Designing a nanobody against a DUF2947 domain-containing protein

The target, a DUF2947 domain-containing protein from Gammaproteobacteria: MKYIPLSEYKHAWVFRHAELTVPAEDLEQIKPLTPTAANDLWRNNISKQGKNPDDLADDDWPMLPLSWDAKGHWQERWESDDAQMPEEIVEELNFNIGWTPETTVYYCIDSDAVIETRWDIFCRHWKNFLFFDDNTILIGRKRKQAVQFHQDGTFDIGVKGTVPSASE

The starting nanobody, numbered sequentially along its chain: EVQLVESGGGLVQPGGSLRLSCTASGMDLRRHLTGWYRQAPGNQRELAATINSLGYTYYADSVKGRFTISRDKNTVYLQMNSLKPEDTAVYYCHLSMYPEGGTYTDYWGQGTQVTVSS

Folding the sequences together gives this model.
């Protein structure tokens, strides 16, 4: 897997947000992929037909209702300003997914932008990641589960499907 | 095509205020990441303020507490208070969105000059 330095990622400022502080040791685990590596991951795991979550084909697995088993609410957790952040959303996610803290995850923004991190890093800093609330898809390395975060403040949890061959 | 038109720049004394506006034709800005970047002479363009589709904001440390970003359907605003000479820059409206069949793309206005001088 090939990476760019986080400092070269055009939206790295979100991880330096003064009110959403990310410790230096956690920043070391936030690893944007090169555009080429992101494209390969996207095409192999998300879609060979669409380049972003809003432009997926009808037969791409994120568009299939049967891919999704459970729904949650991330915006409500953010706005509650709970002193136990981020535990509320993390408890809901972990109940349905069961990844270990060390599980490698991919935060798939679009076919050119994928961020690799650890599951525990995402869970600690989900507000920094979700500042970009453009229907981002989260998958695990060698894992079947997936999450899609929606602009309406909800998320879906389900199972990653087979990627169809590009049509036409 | 996305067009961003800024207005509201000008010359102001230190401690003064300005309100920048950026109008986008044919789209709902509330659905997208929008914001304001600025570029002083000899410097790189830097993010000053941004607001996401849910209304959550980010401010650079140099402007926090003095600048306020807000928006309506087709206009994003930057209220700049307690202006300092260091705020002198060209201010650029910024929009990020997915174009049809594409990846996350940045769109920029032409810029509006803000000059803070006694």
């Amino acid at each position: 897997m090939k990476y760019i330095p986080l400092s070269e990622y055009k939206h790295a400022w979100v991880f330096r947000h003064a009110e959403l502080t990310v410790p230096a040791e956690d920043l070391e685990q936030i690893k944007p992929l090169t555009p080429t590596a992101a494209n390969d991951l996207w095409r192999n795991n998300i879609s060979k037909q669409g380049k972003n979550p809003d432009d997926l084909a009808d037969d791409d697995w994120p568009m299939l209702p049967l891919s999704w088993d459970a729904k949650g609410h991330w915006q409500e957790r953010w706005e509650s300003d709970d002193a136990q952040m981020p535990e509320e959303i993390v408890e809901e996610l972990n109940f349905n997914i069961g990844w270990t803290p060390e599980t490698t995850v991919y935060y798939c923004i679009d076919s050119d932008a994928v961020i690799e991190t650890r599951w525990d890093i995402f869970c600690r800093h989900w507000k920094n990641f979700l500042f970009f609330d453009d229907n981002t898809i989260l998958i695990g390395r060698k894992r079947k589960q997936a999450v899609q975060f929606h602009q309406d403040g909800t998320f879906d949890i389900g199972v990653k499907g087979t990627v169809p061959s590009a049509s036409e | 095509e996305v067009q961003l038109v800024e207005s509201g720049g000008g010359l102001v004394q230190p401690g003064g205020s300005l309100r920048l506006s950026c109008t986008a034709s044919g789209m709902d800005l509330r659905r997208h990441l929008t914001g304001w970047y600025r570029q002083a002479p000899g410097n790189q363009r830097e993010l000053a303020a941004t607001i996401n589709s849910l209304g959550y904001t980010y401010y650079a440390d140099s402007v926090k507490g003095r600048f306020t970003i807000s928006r309506d359907k087709n206009t994003v605003y930057l209220q700049m208070n307690s202006l300092k000479p260091e705020d002198t820059a060209v201010y650029y409206c910024h929009l990020s969105m997915y174009p049809e069949g594409g990846t996350y793309t940045d769109y920029w206005g032409q810029g509006t000059q803000v000059t803070v001088s006694s």

All structures and binding effects here are computed, so they are plausible estimates and have not been measured.

What does Y58N do in the binder's CDR2? Computed binding goes down. The tyrosine lies against the target's W13 and H17, and with asparagine the complex has no dependable predicted arrangement. A small polar side chain probably cannot cover those rings as tyrosine does. The starting design remains the running best.

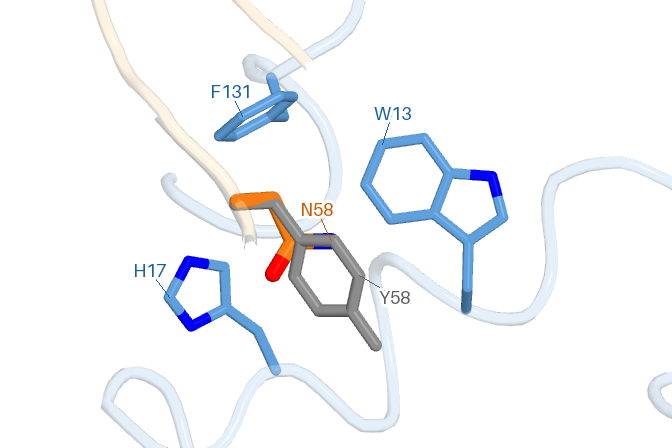
Y58N overlaid on the earlier pose near target W13, H17 and F131, with the old side chain gray, the new one orange and target residues blue. The close-ups each come from a single predicted structure, whose polar contacts are dashed; the description keeps to bonds found in a majority of the models.

How does CDR3 respond to Y98I+G101D+T103K? The candidate's computed binding goes down, and it is dropped. Binder Y98 rests on target N52, P53, D110 and D134, G101 makes a backbone hydrogen bond to target D55, and T103 hydrogen-bonds to target D112. The new placement is uncertain. Isoleucine's shorter reach or an aspartate among acids could hurt, but the changes cannot be separated.

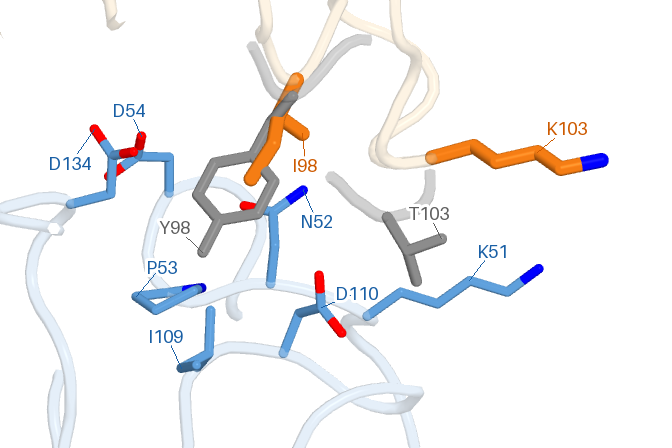
Y98I and T103K overlaid on the earlier pose, with target K51, N52, P53, D54, I109, D110 and D134.

What about T50S+L54V+Y58S, all in CDR2? Computed binding goes down, leaving the running best in place. The original side chains touch target W13 (from 50 and 58), H17 (from 58), and W74 and Q75 (from 54). Every replacement is smaller, and the binder is no longer reliably positioned. Lost cover over W13 is a plausible cause.

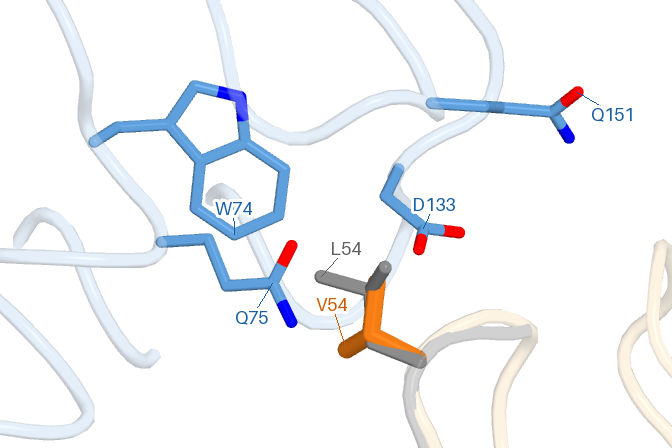
L54V overlaid on the earlier pose, with target W74, Q75, D133 and Q151.

Where does R31F+N52L, spanning CDR1 and CDR2, lead? Down goes computed binding, and neither change is kept. Binder R31 bonds to target Q151 through its backbone, which phenylalanine could in principle do too. Binder N52 hydrogen-bonds to the backbone of target F131, which leucine's side chain cannot. That makes N52L the likelier culprit, though there is no trustworthy structure to check.

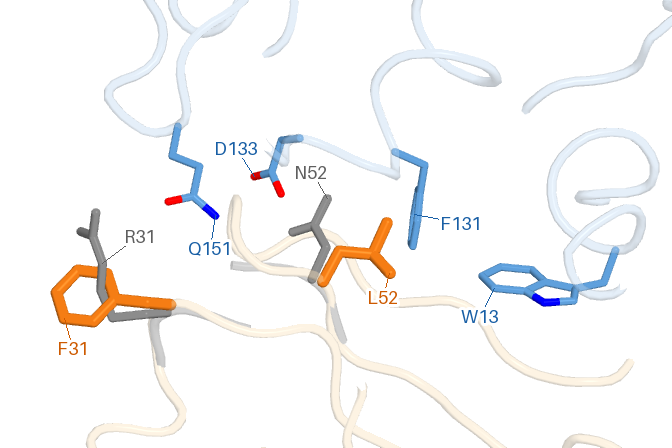
N52L and R31F overlaid on the earlier pose, with target W13, F131, D133 and Q151.

How does L54R+Y98T fare? With this pair, computed binding goes down and the start stays the running best. Arginine puts a charge where leucine meets target W74 and Q75. Threonine is probably too short to replace binder Y98 between target P53 and D134. The new contacts are unresolved, and either change could be responsible.

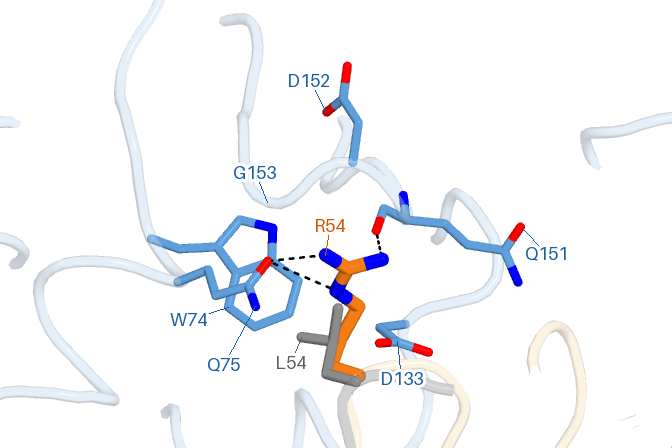
L54R with target W74, Q75, D133, Q151, D152 and G153.

What is the effect of T50L alone, at the base of CDR2? Computed binding goes down, so threonine stays. It sits against target W13, and the leucine version finds no convincing fit. Although leucine often suits a tryptophan neighbor, this spot may lack room for it.

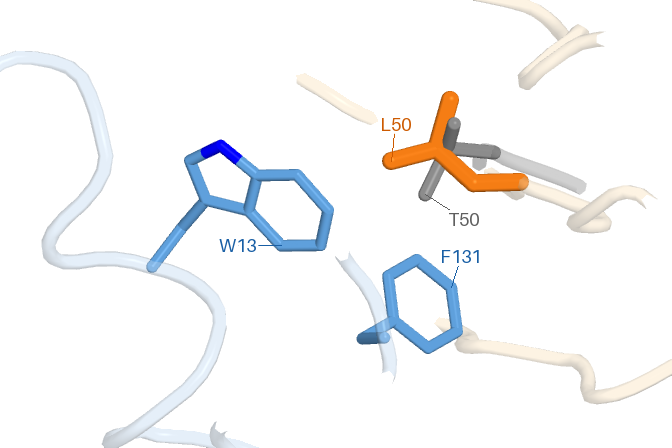
T50L with target W13 and F131.

What comes of L54V+Y56F+Y98R? Computed binding goes up sharply, making this the running best. In CDR3, R98 keeps tyrosine's contacts with target N52, P53 and D134 and its hydrogen bond to the I109 backbone. It adds salt bridges to target D54, D110 and D134, as suits a long, positive side chain among acids.

In CDR2, V54 retains target W74 and Q75, while F56 adds W74 and E79 to the W78 and F131 that tyrosine touched. Binder G101 loses its bond to target D55. The salt bridges are an appealing explanation, but the gain belongs to the three changes together.

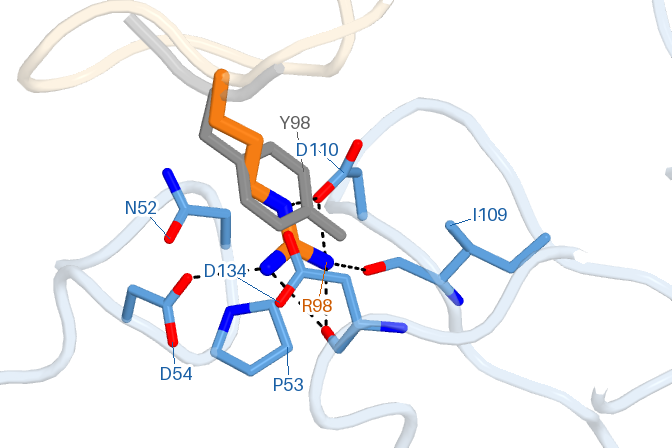
Y98R with target N52, P53, D54, I109, D110 and D134.

Building on that, what does Y58L+T103N do? Computed binding goes up, and both changes join the running best. L58 keeps target W13, H17 and F131 and also reaches E19 and L20, while neighboring binder Y59 gains backbone hydrogen bonds to target H17 and E19. A compact hydrophobic side chain may let this stretch settle closer. In CDR3, N103 keeps the hydrogen bond to target D112 and adds one to target N52. Either change, or both, may matter.

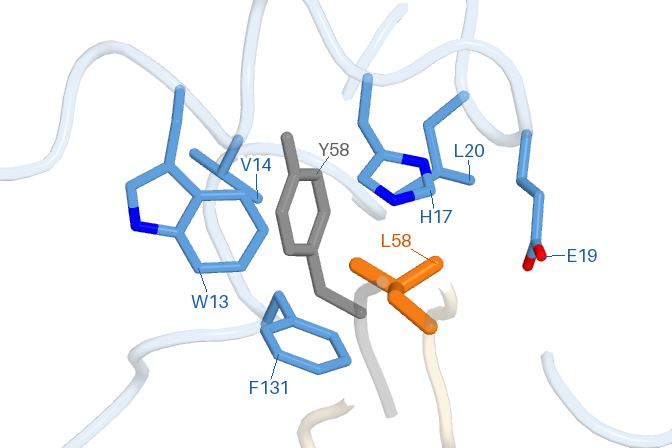
Y58L with target W13, V14, H17, E19, L20 and F131.

What happens with L33F+N103D? There is a large drop in computed binding, and the candidate is set aside. In CDR1, L33 nestles against target F131 and F132, where a ring may be too bulky. Aspartate at 103 would replace a hydrogen-bond donor with a negative charge beside target D110 and D112. Both explanations are inferences, since the binder's position becomes uncertain.

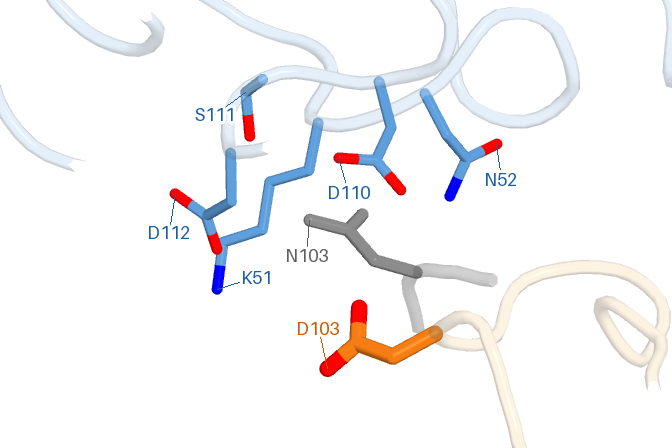
N103D with target K51, N52, D110, S111 and D112.

And L58F+Y104V? Computed binding goes down steeply, so the running best holds. F58 touches only target W13 and H17, giving up E19, L20 and F131, and binder Y59 loses both backbone bonds. The rigid ring may hold this stretch away from the target. In CDR3, V104 keeps the backbone bond to target D110 and touches F132, but loses K10, H11 and D134. This pair alone cannot show which change costs more.

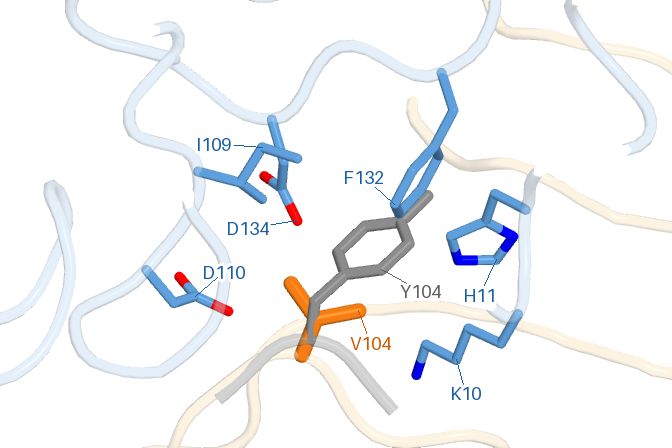
Y104V with target K10, H11, I109, D110, F132 and D134.

How does CDR2 take F56H+L58G? Computed binding goes a long way down, and both changes are discarded. H56 touches target W78 and F131 but loses Q75 and E79. Glycine, with no side chain, only grazes target H17 and F131, and the backbone bonds of binder Y59 vanish. Less hydrophobic surface at both positions probably weakens the packing.

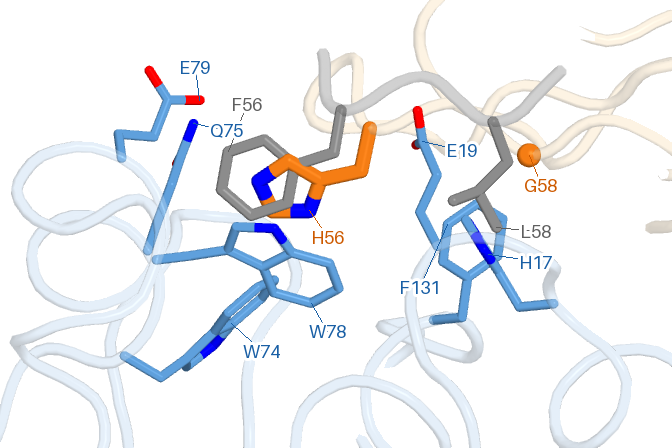
F56H and L58G with target H17, E19, W74, Q75, W78, E79 and F131.

What does V54G+L58Q+Y59F bring? For this candidate computed binding goes down, and it is not carried forward. G54 loses target W74 and scarcely reaches Q75. Q58 leaves leucine's site for target W78, and F59 merely brushes target E19. Since binder Y59 bonded through its backbone, the lost bonds suggest a shifted chain more than a need for its hydroxyl. Binder N52 also loses its bond to target F131.

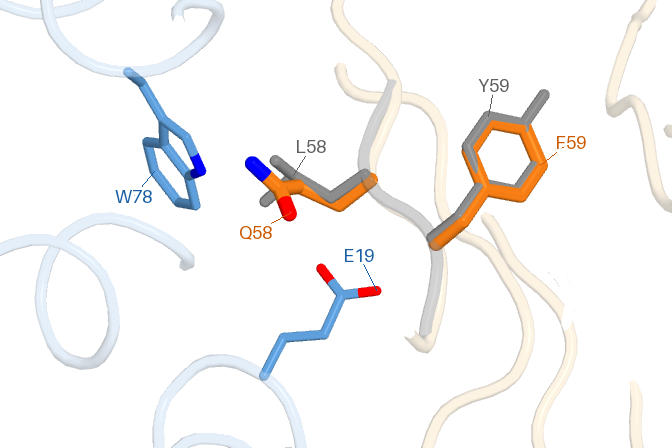
L58Q and Y59F with target E19 and W78, the old binder overlaid on the new pose.

What does Y104V do by itself? Computed binding goes up, and this becomes the running best. Valine preserves the backbone bonds to target K10 and D110 and the contact with D134, while letting go of H11. Elsewhere, binder F56 gains target W74 and R98 loses its salt bridge to target D134. These contacts do not clearly explain the gain. The result does point to L58F as the likely problem in the earlier pair.

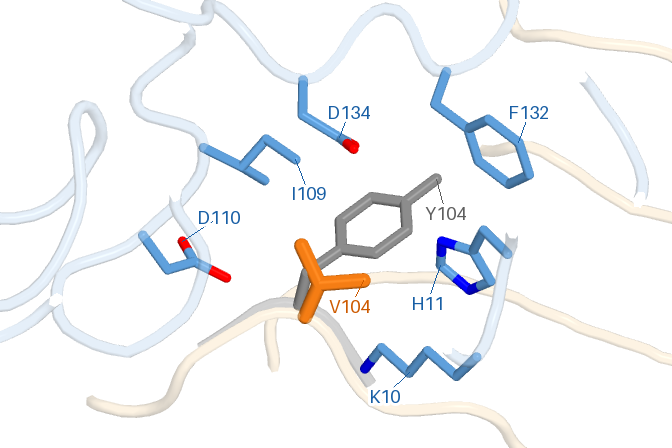
Y104V with target K10, H11, I109, D110, F132 and D134.

What follows from L33M+V54L+F56M? Computed binding goes down, so the running best is unchanged. M33 adds target W13, L54 adds Q151 and D152, and M56 touches the same residues as phenylalanine. However, binder Y37, L47 and L58 all lose their contacts with target W13. Disturbing that tryptophan's surroundings may outweigh the additions, so touching more residues need not help.

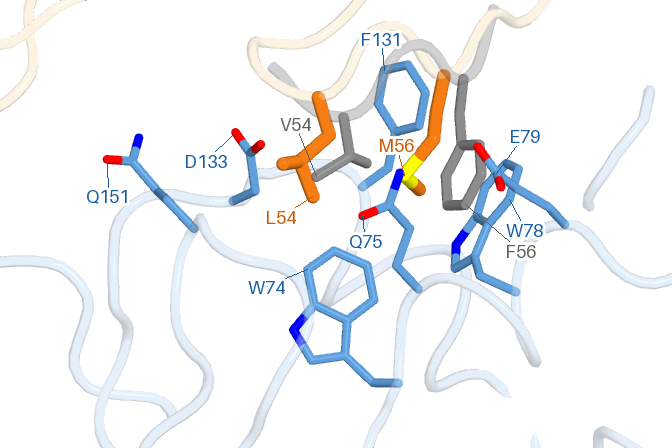
F56M and V54L with target W74, Q75, W78, E79, F131, D133 and Q151.

What is the result of F56R+G101F? Computed binding goes down heavily, and neither change is retained. Arginine brings a charge to where F56 lies against target W74, W78 and F131. G101 bonds to target K51 through its backbone, and a bulky replacement may distort that part of CDR3. No reliable arrangement emerges to distinguish these possibilities.

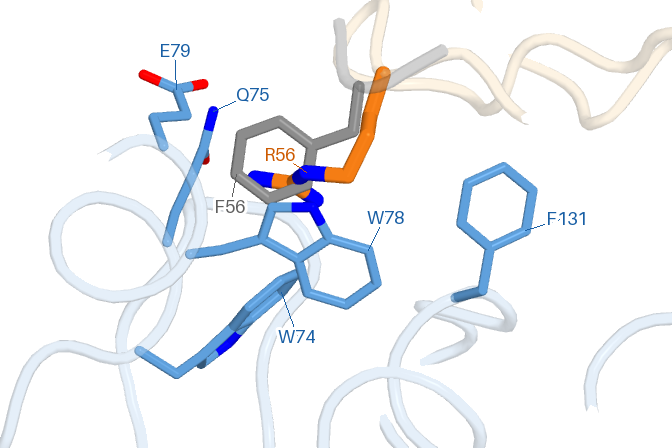
F56R with target W74, Q75, W78, E79 and F131.

Which design is best overall? It carries L54V+Y56F+Y58L+Y98R+T103N+Y104V, with a confidently modelled interface and computed binding far above that of the start.

Its sequence: EVQLVESGGGLVQPGGSLRLSCTASGMDLRRHLTGWYRQAPGNQRELAATINSVGFTLYADSVKGRFTISRDKNTVYLQMNSLKPEDTAVYYCHLSMRPEGGNVTDYWGQGTQVTVSS

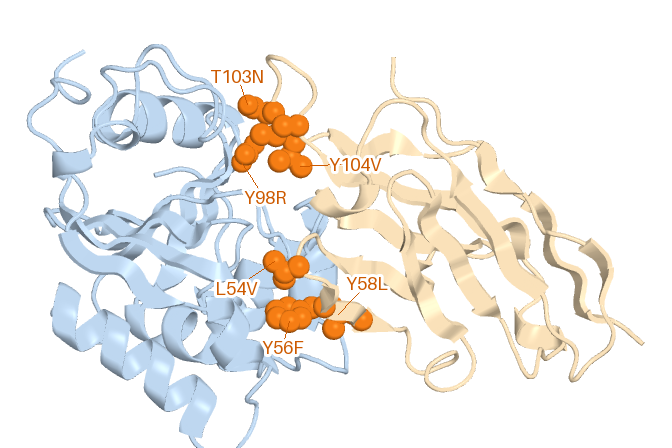
The final complex, with the target pale blue, the binder pale orange and side chains that differ from the start as orange spheres.

What does this target want from a binder? On its aromatic surface, the predictions favor hydrophobic side chains of well-matched size: binder V54 and F56 by target W74, L58 across target W13, H17, L20 and F131, and L33 against target F131 and F132. Binder Y37, L47 and T50 also surround target W13, while binder N52, S53 and Y59 supply hydrogen bonds and K64 pairs with target E19.

On the acidic surface, they favor binder R98 between target D54 and D110, neutral polar N103 by target D112, and valine at 104, where the backbone does the hydrogen bonding. The predictions argue against leucine at 50 and small or polar residues at 58. Less certainly, because these changes came in groups, they also disfavor phenylalanine at 33 or 58, charge at 56 or 103, and replacing binder N52 or G101.